Substitutions in a minibinder against HisH

The target is the bacterial imidazole glycerol phosphate synthase subunit HisH.

Target sequence: MIGIIDCGGANLKSLTYALERIKLKYRISKVWSDLSNSRALILPGVSAAGNVMSNIRKLALEDRIRDFNKPVLGICVGMQVLYEHSDEENKTCLGLIPGVVKKFSNPKLVIPHMGWNMVNFLTSEFEDCSGHFYFANSYHAPIDTYSLGYSEYGERFSAFVKQNNFYGVQFHPEKSSKLGEKFLKKFFEMA

Starting binder sequence: MDRKDEVYFEMLEAAPSKEDIDKAIAKLRERDPGKFKKLLKRILSIAKEKGNEKIAEALEKALQ

This is the structural model for those sequences.
């Protein structure tokens, strides 16, 4: 059973439909006792990093997430809050991945980065998932040693990251059609 | 030279210290243990082309 953390502000319908299509069992909750026995967690987020962090703190989930020892997958802003800091409103985040999430800096770019873009996976397990995924982000994580996949939008940035049991994707696999479902299926089968 | 090899070099460039370069090389070993030596040799070639002696030395040490 996969736990989906309901930290507010996210429309979970696309995510639950995607999980159902690949026949994965899930439970959505704001309450730790409903999530603590999950074999993996999903941390979704589409609002600002500060809003996601505020909701996690109000729900008393911050240390519960940090201490969880099975896979955690952060999606979009859910990935970004895994980092130490986000420049979006100058917020301290979960601090599980070293580094800072920053706004795309090239002034000629259309911000936010919205639409389909190539993801190149850097590990053999996910190499056959490389292709186009849906993005909707103004902030991004840098290329560093935590990167398992990258994309380009004026500059290279991390599309898939891992530190210990914490994973993140900048794209929305739940909105990325067949390839997004392939990614989710592979991720949760391998986790 | 593969675009992925340049991204791996960029990962090592992002490390703020020699110790962090060594940690980054260790993470590459974990990702693909059967192929990491060939990968490190390709990244070493890039480091030499770019004149990055700090990364080149770390890779040479790891390849010993």

All structures and binding changes described here are computed predictions, not experimental observations.

What happens with proline in place of the binder's Arg3 and arginine in place of Asp32? The mutant is predicted to improve binding and becomes the template, the best design so far. Arg3 formed a salt bridge with target Glu152 but lay near the like-charged Arg156, whereas proline only grazes the target. Asp32, in a loop, had no stable contact, while arginine lies against target Thr123 and pairs with Glu127. Both changes may ease charge repulsion, but their contributions cannot be separated.

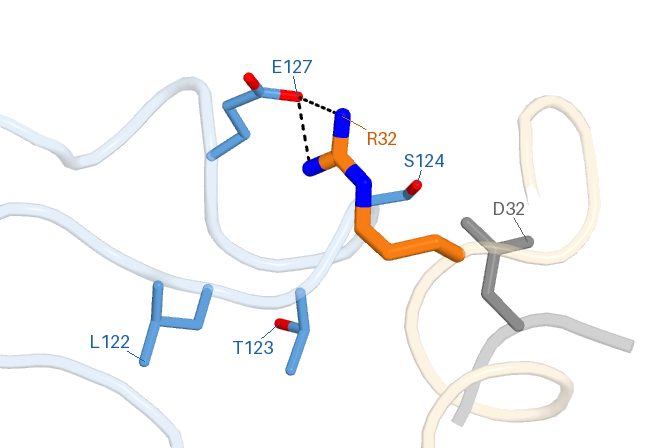
Arginine in place of Asp32 near target Thr123 and Glu127, with the old side chain gray, the new one orange and target residues blue. Each close-up shows one of several predicted models, with close polar atoms joined by dashes; a bond that most other predictions lack is treated as absent in the text.

How does threonine in place of the binder's Val7 fare? It is predicted to be severely deleterious, leaving no reliable binding pose. Val7, on the first helix, nestles among target Leu122, Ile143, Tyr150 and Arg156. Threonine has a similar shape but trades a methyl for a hydroxyl, which is probably costly to bury in this largely nonpolar patch.

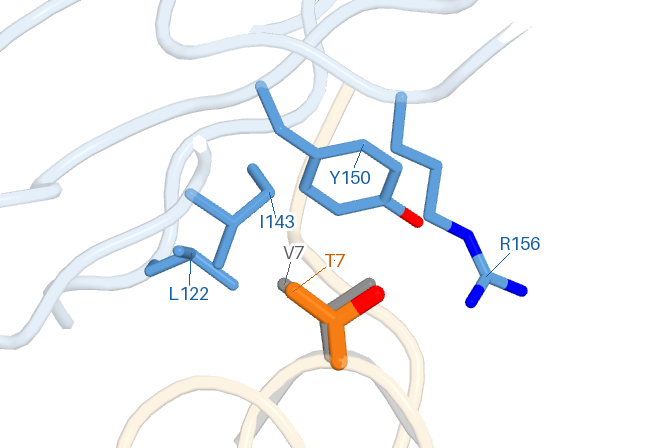
Threonine in place of Val7, with target Leu122, Ile143, Tyr150 and Arg156.

What about isoleucine in place of the binder's Met11? This mutant outperforms the template in silico and replaces it. Methionine rested against target Asp144 and Thr145, and isoleucine keeps those contacts while adding Ser147. A stiffer, branched side chain may fit this target loop more snugly.

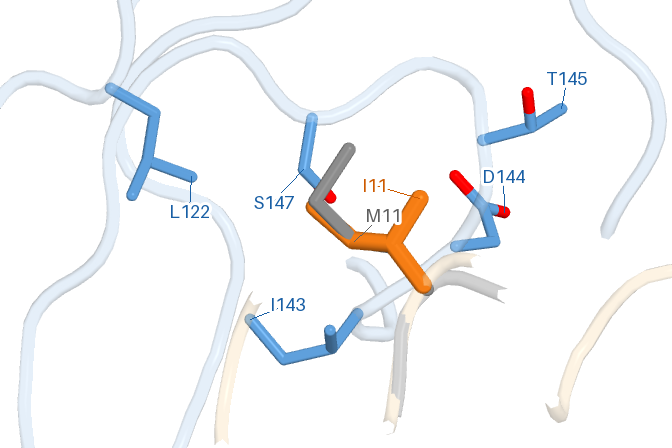
Isoleucine in place of Met11, with target Asp144, Thr145 and Ser147.

What is the effect of phenylalanine in place of the binder's Arg32? It is expected to reduce affinity sharply, and no dependable pose emerges. An aromatic ring cannot reproduce the salt bridge with target Glu127. Since the starting design lacked that bridge too, the ring's bulk may add to the harm.

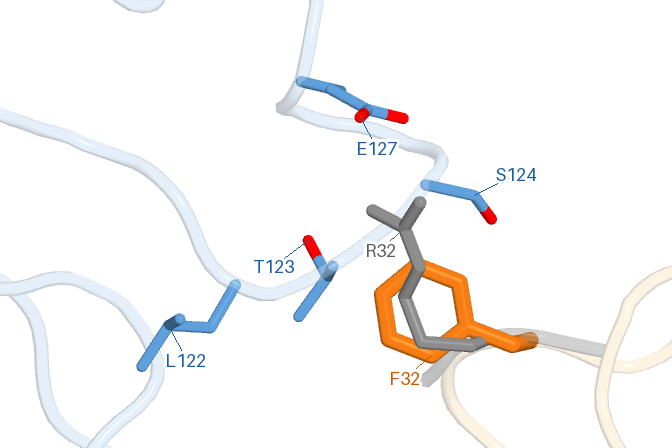
Phenylalanine in place of Arg32, with target Thr123 and Glu127.

What follows from methionine in place of the binder's Glu10, with glycine in place of both Ala14 and Arg32? The combination is predicted to be highly damaging, and its placement on the target is uncertain. It removes the groups that formed salt bridges with target Arg156 and Glu127, along with the alanine methyl that touched Asp144. Glycine may also loosen the first helix, and any of these changes could be responsible.

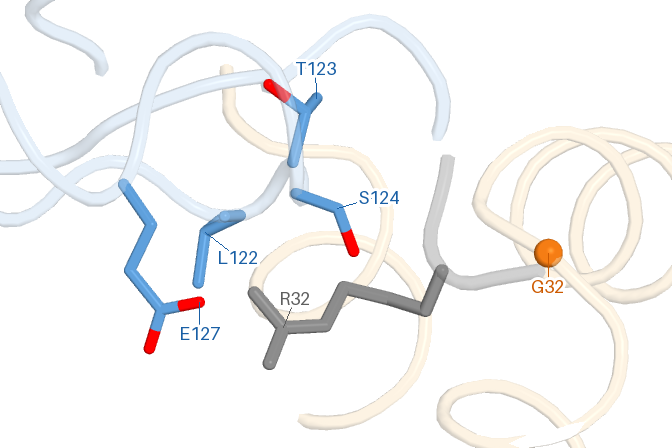
Glycine in place of Arg32, with target Thr123 and Glu127.

How does the binder respond to isoleucine in place of Ala24? The mutant underperforms badly in silico. Ala24, on the second helix, sat against target Thr145, whereas isoleucine meets Asp144 and the binder adopts a different pose. The original arrangement probably has room only for a small side chain here.

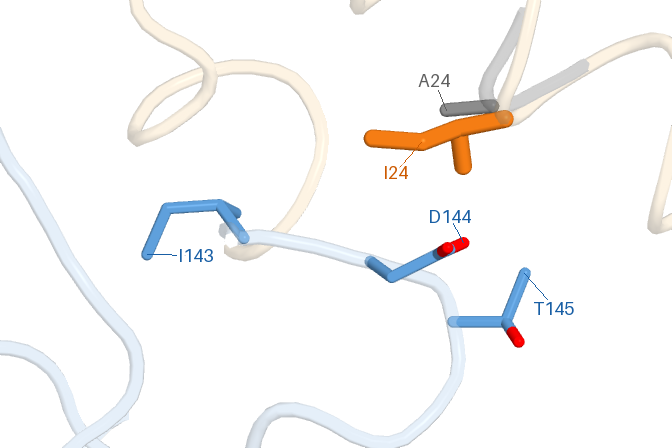
Isoleucine in place of Ala24, with target Ile143, Asp144 and Thr145.

What comes of proline in place of the binder's Glu6, with aspartate in place of both Glu10 and Lys35? Together they are predicted to impair binding greatly, with no trustworthy pose. Glu6 only brushed target Arg156, but proline could disrupt the first helix. Aspartate may be too short to keep Glu10's salt bridge with Arg156, and at position 35 it reverses a charge that paired with target Glu127. The blame cannot be assigned to any one substitution.

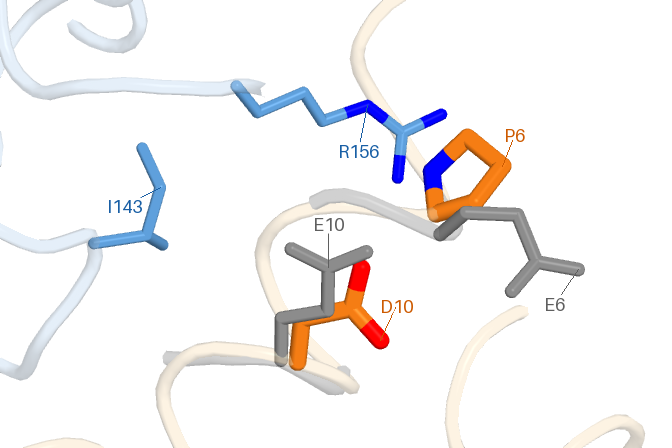
Proline in place of Glu6 and aspartate in place of Glu10, with target Ile143 and Arg156.

What does arginine in place of the binder's Lys4 do? It is predicted to be deleterious. Arginine keeps the salt bridge with target Glu127 and leans on Leu122 and Tyr150, but loses lysine's hydrogen bond to the Phe121 backbone. Lysine's compact amino group seems better suited to serving both polar partners at once.

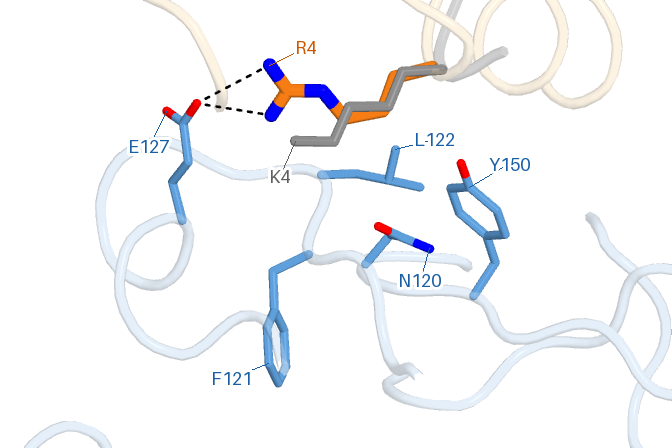
Arginine in place of Lys4, with target Phe121, Leu122, Glu127 and Tyr150.

And arginine in place of Lys4 together with threonine in place of both Ile11 and Arg32? This binder is expected to lose much of its affinity, and it cannot be positioned reliably. Ile11's contacts with target Asp144, Thr145 and Ser147 now depend on a smaller, polar residue, and Thr32 has no charge to offer Glu127. The predicted loss exceeds that from Arg4 alone, so one or both threonines probably contribute.

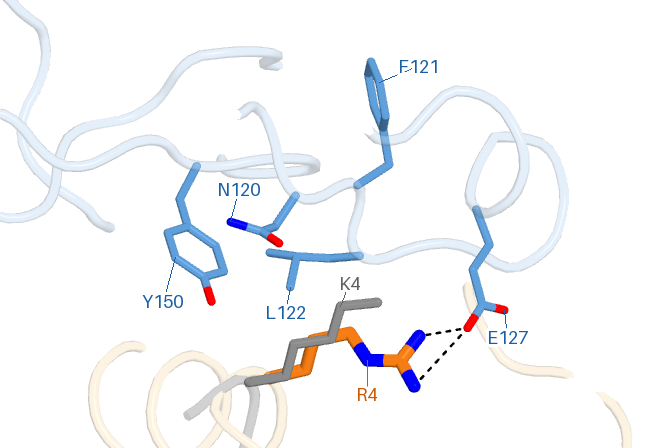
Arginine in place of Lys4, with target Asn120, Phe121 and Glu127.

How does arginine in place of the binder's Lys27 compare? It is predicted to be neutral, and the template keeps lysine. Lys27, on the second helix, only skims target Thr145, Tyr146 and Gln163, while arginine hydrogen bonds to the backbone and side chain of Thr145. Such bonds may merely replace those made with water.

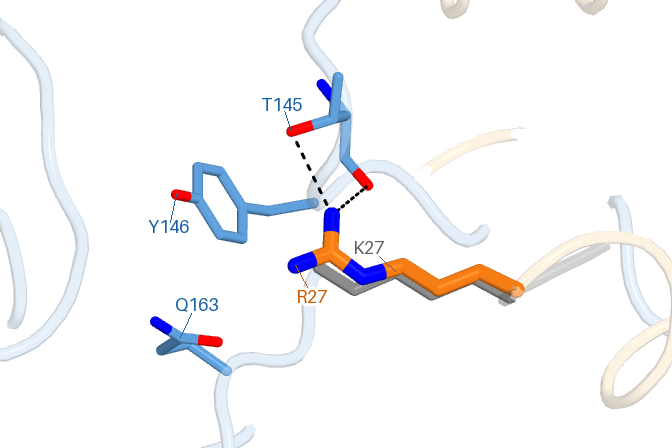
Arginine in place of Lys27, with target Thr145, Tyr146 and Gln163.

What happens with methionine in place of the binder's Arg31? It is predicted to be highly advantageous, and the mutant becomes the template. Arg31, on the second helix, lay against target Thr123 and Leu148 and hydrogen bonded to the backbones of Thr145 and Ser147. Methionine gives up those bonds but keeps the packing, extends it to Leu122 and retains the main-chain hydrogen bond with Ser124. A flexible nonpolar side chain probably suits these leucines better than a charged one, even though Ile11 loses touch with Thr145.

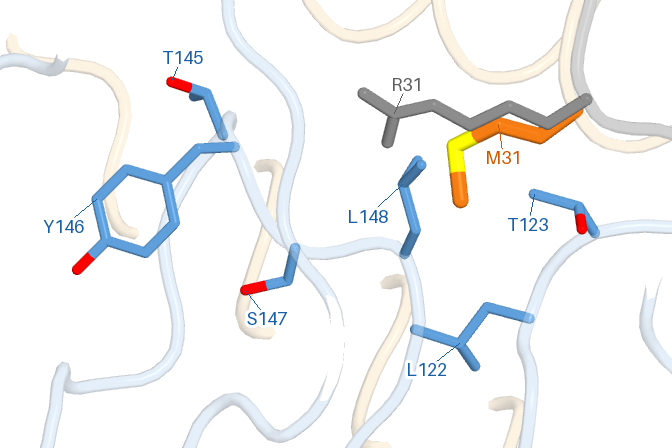
Methionine in place of Arg31, with target Leu122, Thr123 and Leu148.

What about valine in place of the binder's Ala15? The mutant underperforms the template by a wide margin in silico. Both residues make only glancing contact with target Thr145, so the contacts do not explain the result. A branched side chain might strain this binder loop.

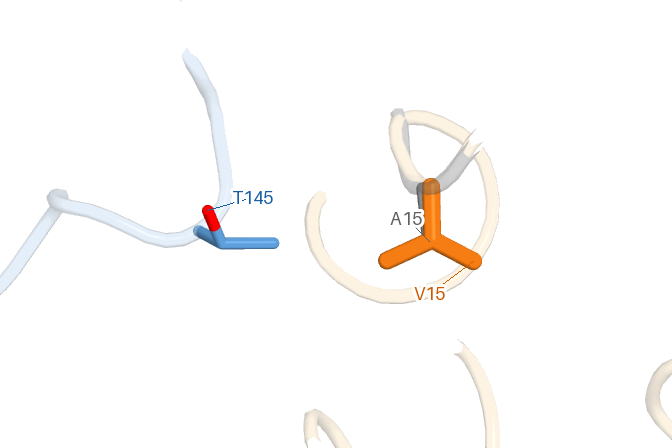
Valine in place of Ala15, with target Thr145.

What is the effect of isoleucine in place of the binder's Leu39 and serine in place of Ala58? The pair is predicted to impair binding. These positions, on the third and fourth helices, have no lasting target contact before or after, and Arg32 even gains a hydrogen bond to target Ser124. The cause may lie within the binder, since both new residues favor helices less than the old ones.

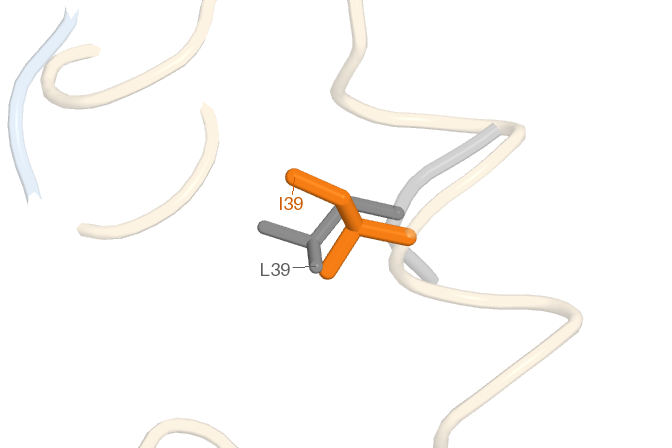
Isoleucine in place of Leu39, with no target residue close enough to be drawn.

How does the binder fare with phenylalanine in place of Met1, lysine in place of Pro16 and isoleucine in place of Leu28? The set is predicted to be beneficial and is carried forward. Positions 1 and 16 lie in loops and position 28 in the second helix, and none holds a stable target contact in either design. The gain is presumably indirect and cannot be traced to one substitution.

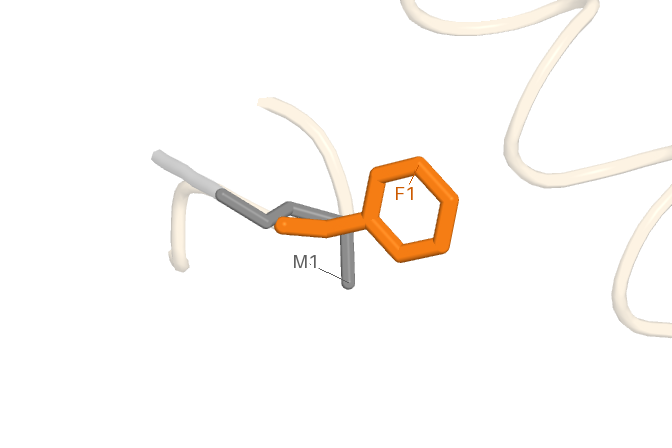
Phenylalanine in place of Met1, with no target residue close enough to be drawn.

What results from glutamate in place of the binder's Lys4, leucine in place of Val7 and valine in place of Ile11? The mutant is predicted to be severely damaging to binding, with no credible pose. Glutamate puts a negative charge where lysine paired with target Glu127. Leucine may crowd the space Val7 filled between Leu122 and Ile143, and valine may fall short of Asp144 and Ser147. Their separate effects are unresolved.

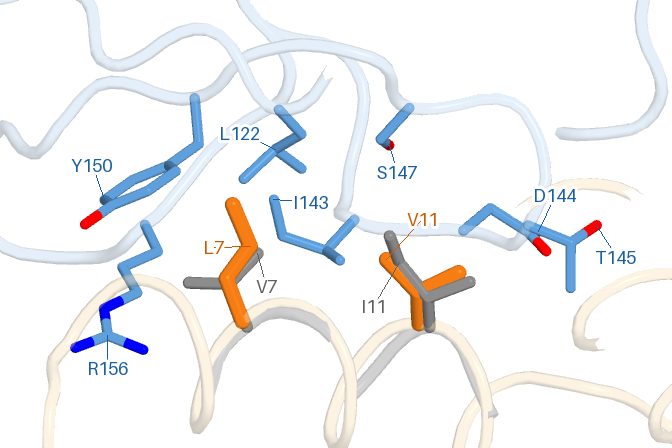
Leucine in place of Val7 and valine in place of Ile11, with target Leu122, Ile143, Asp144 and Ser147.

The best design overall carries Phe1, Pro3, Ile11, Lys16, Ile28, Met31 and Arg32. It far outperforms the starting binder in silico, and its interface is predicted with confidence.

Its sequence is: FDPKDEVYFEILEAAKSKEDIDKAIAKIREMRPGKFKKLLKRILSIAKEKGNEKIAEALEKALQ

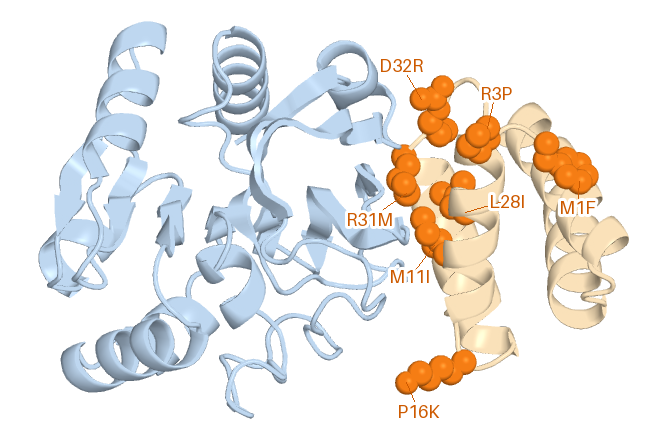
The final complex, with the target pale blue, the binder pale orange and side chains that differ from the start as orange spheres.

Against this target, the predictions favor nonpolar packing bordered by complementary charges. Binder Val7 and Met31 cover the patch formed by target Leu122, Ile143, Leu148 and Tyr150, with Tyr8 also resting on Leu122 and hydrogen bonding to its backbone. Ile11 and Ala14 meet the target loop around Asp144. At the edges, binder Lys4 and Arg32 pair with target Glu127, while Glu6 and Glu10 pair with Arg156.

The predictions argue against a polar side chain at binder position 7, arginine at 4 or 31, phenylalanine at 32, and branched replacements for Ala15 or Ala24. Combinations that disturb the charge pairs also fare poorly, and extra hydrogen bonds alone bring no assured gain.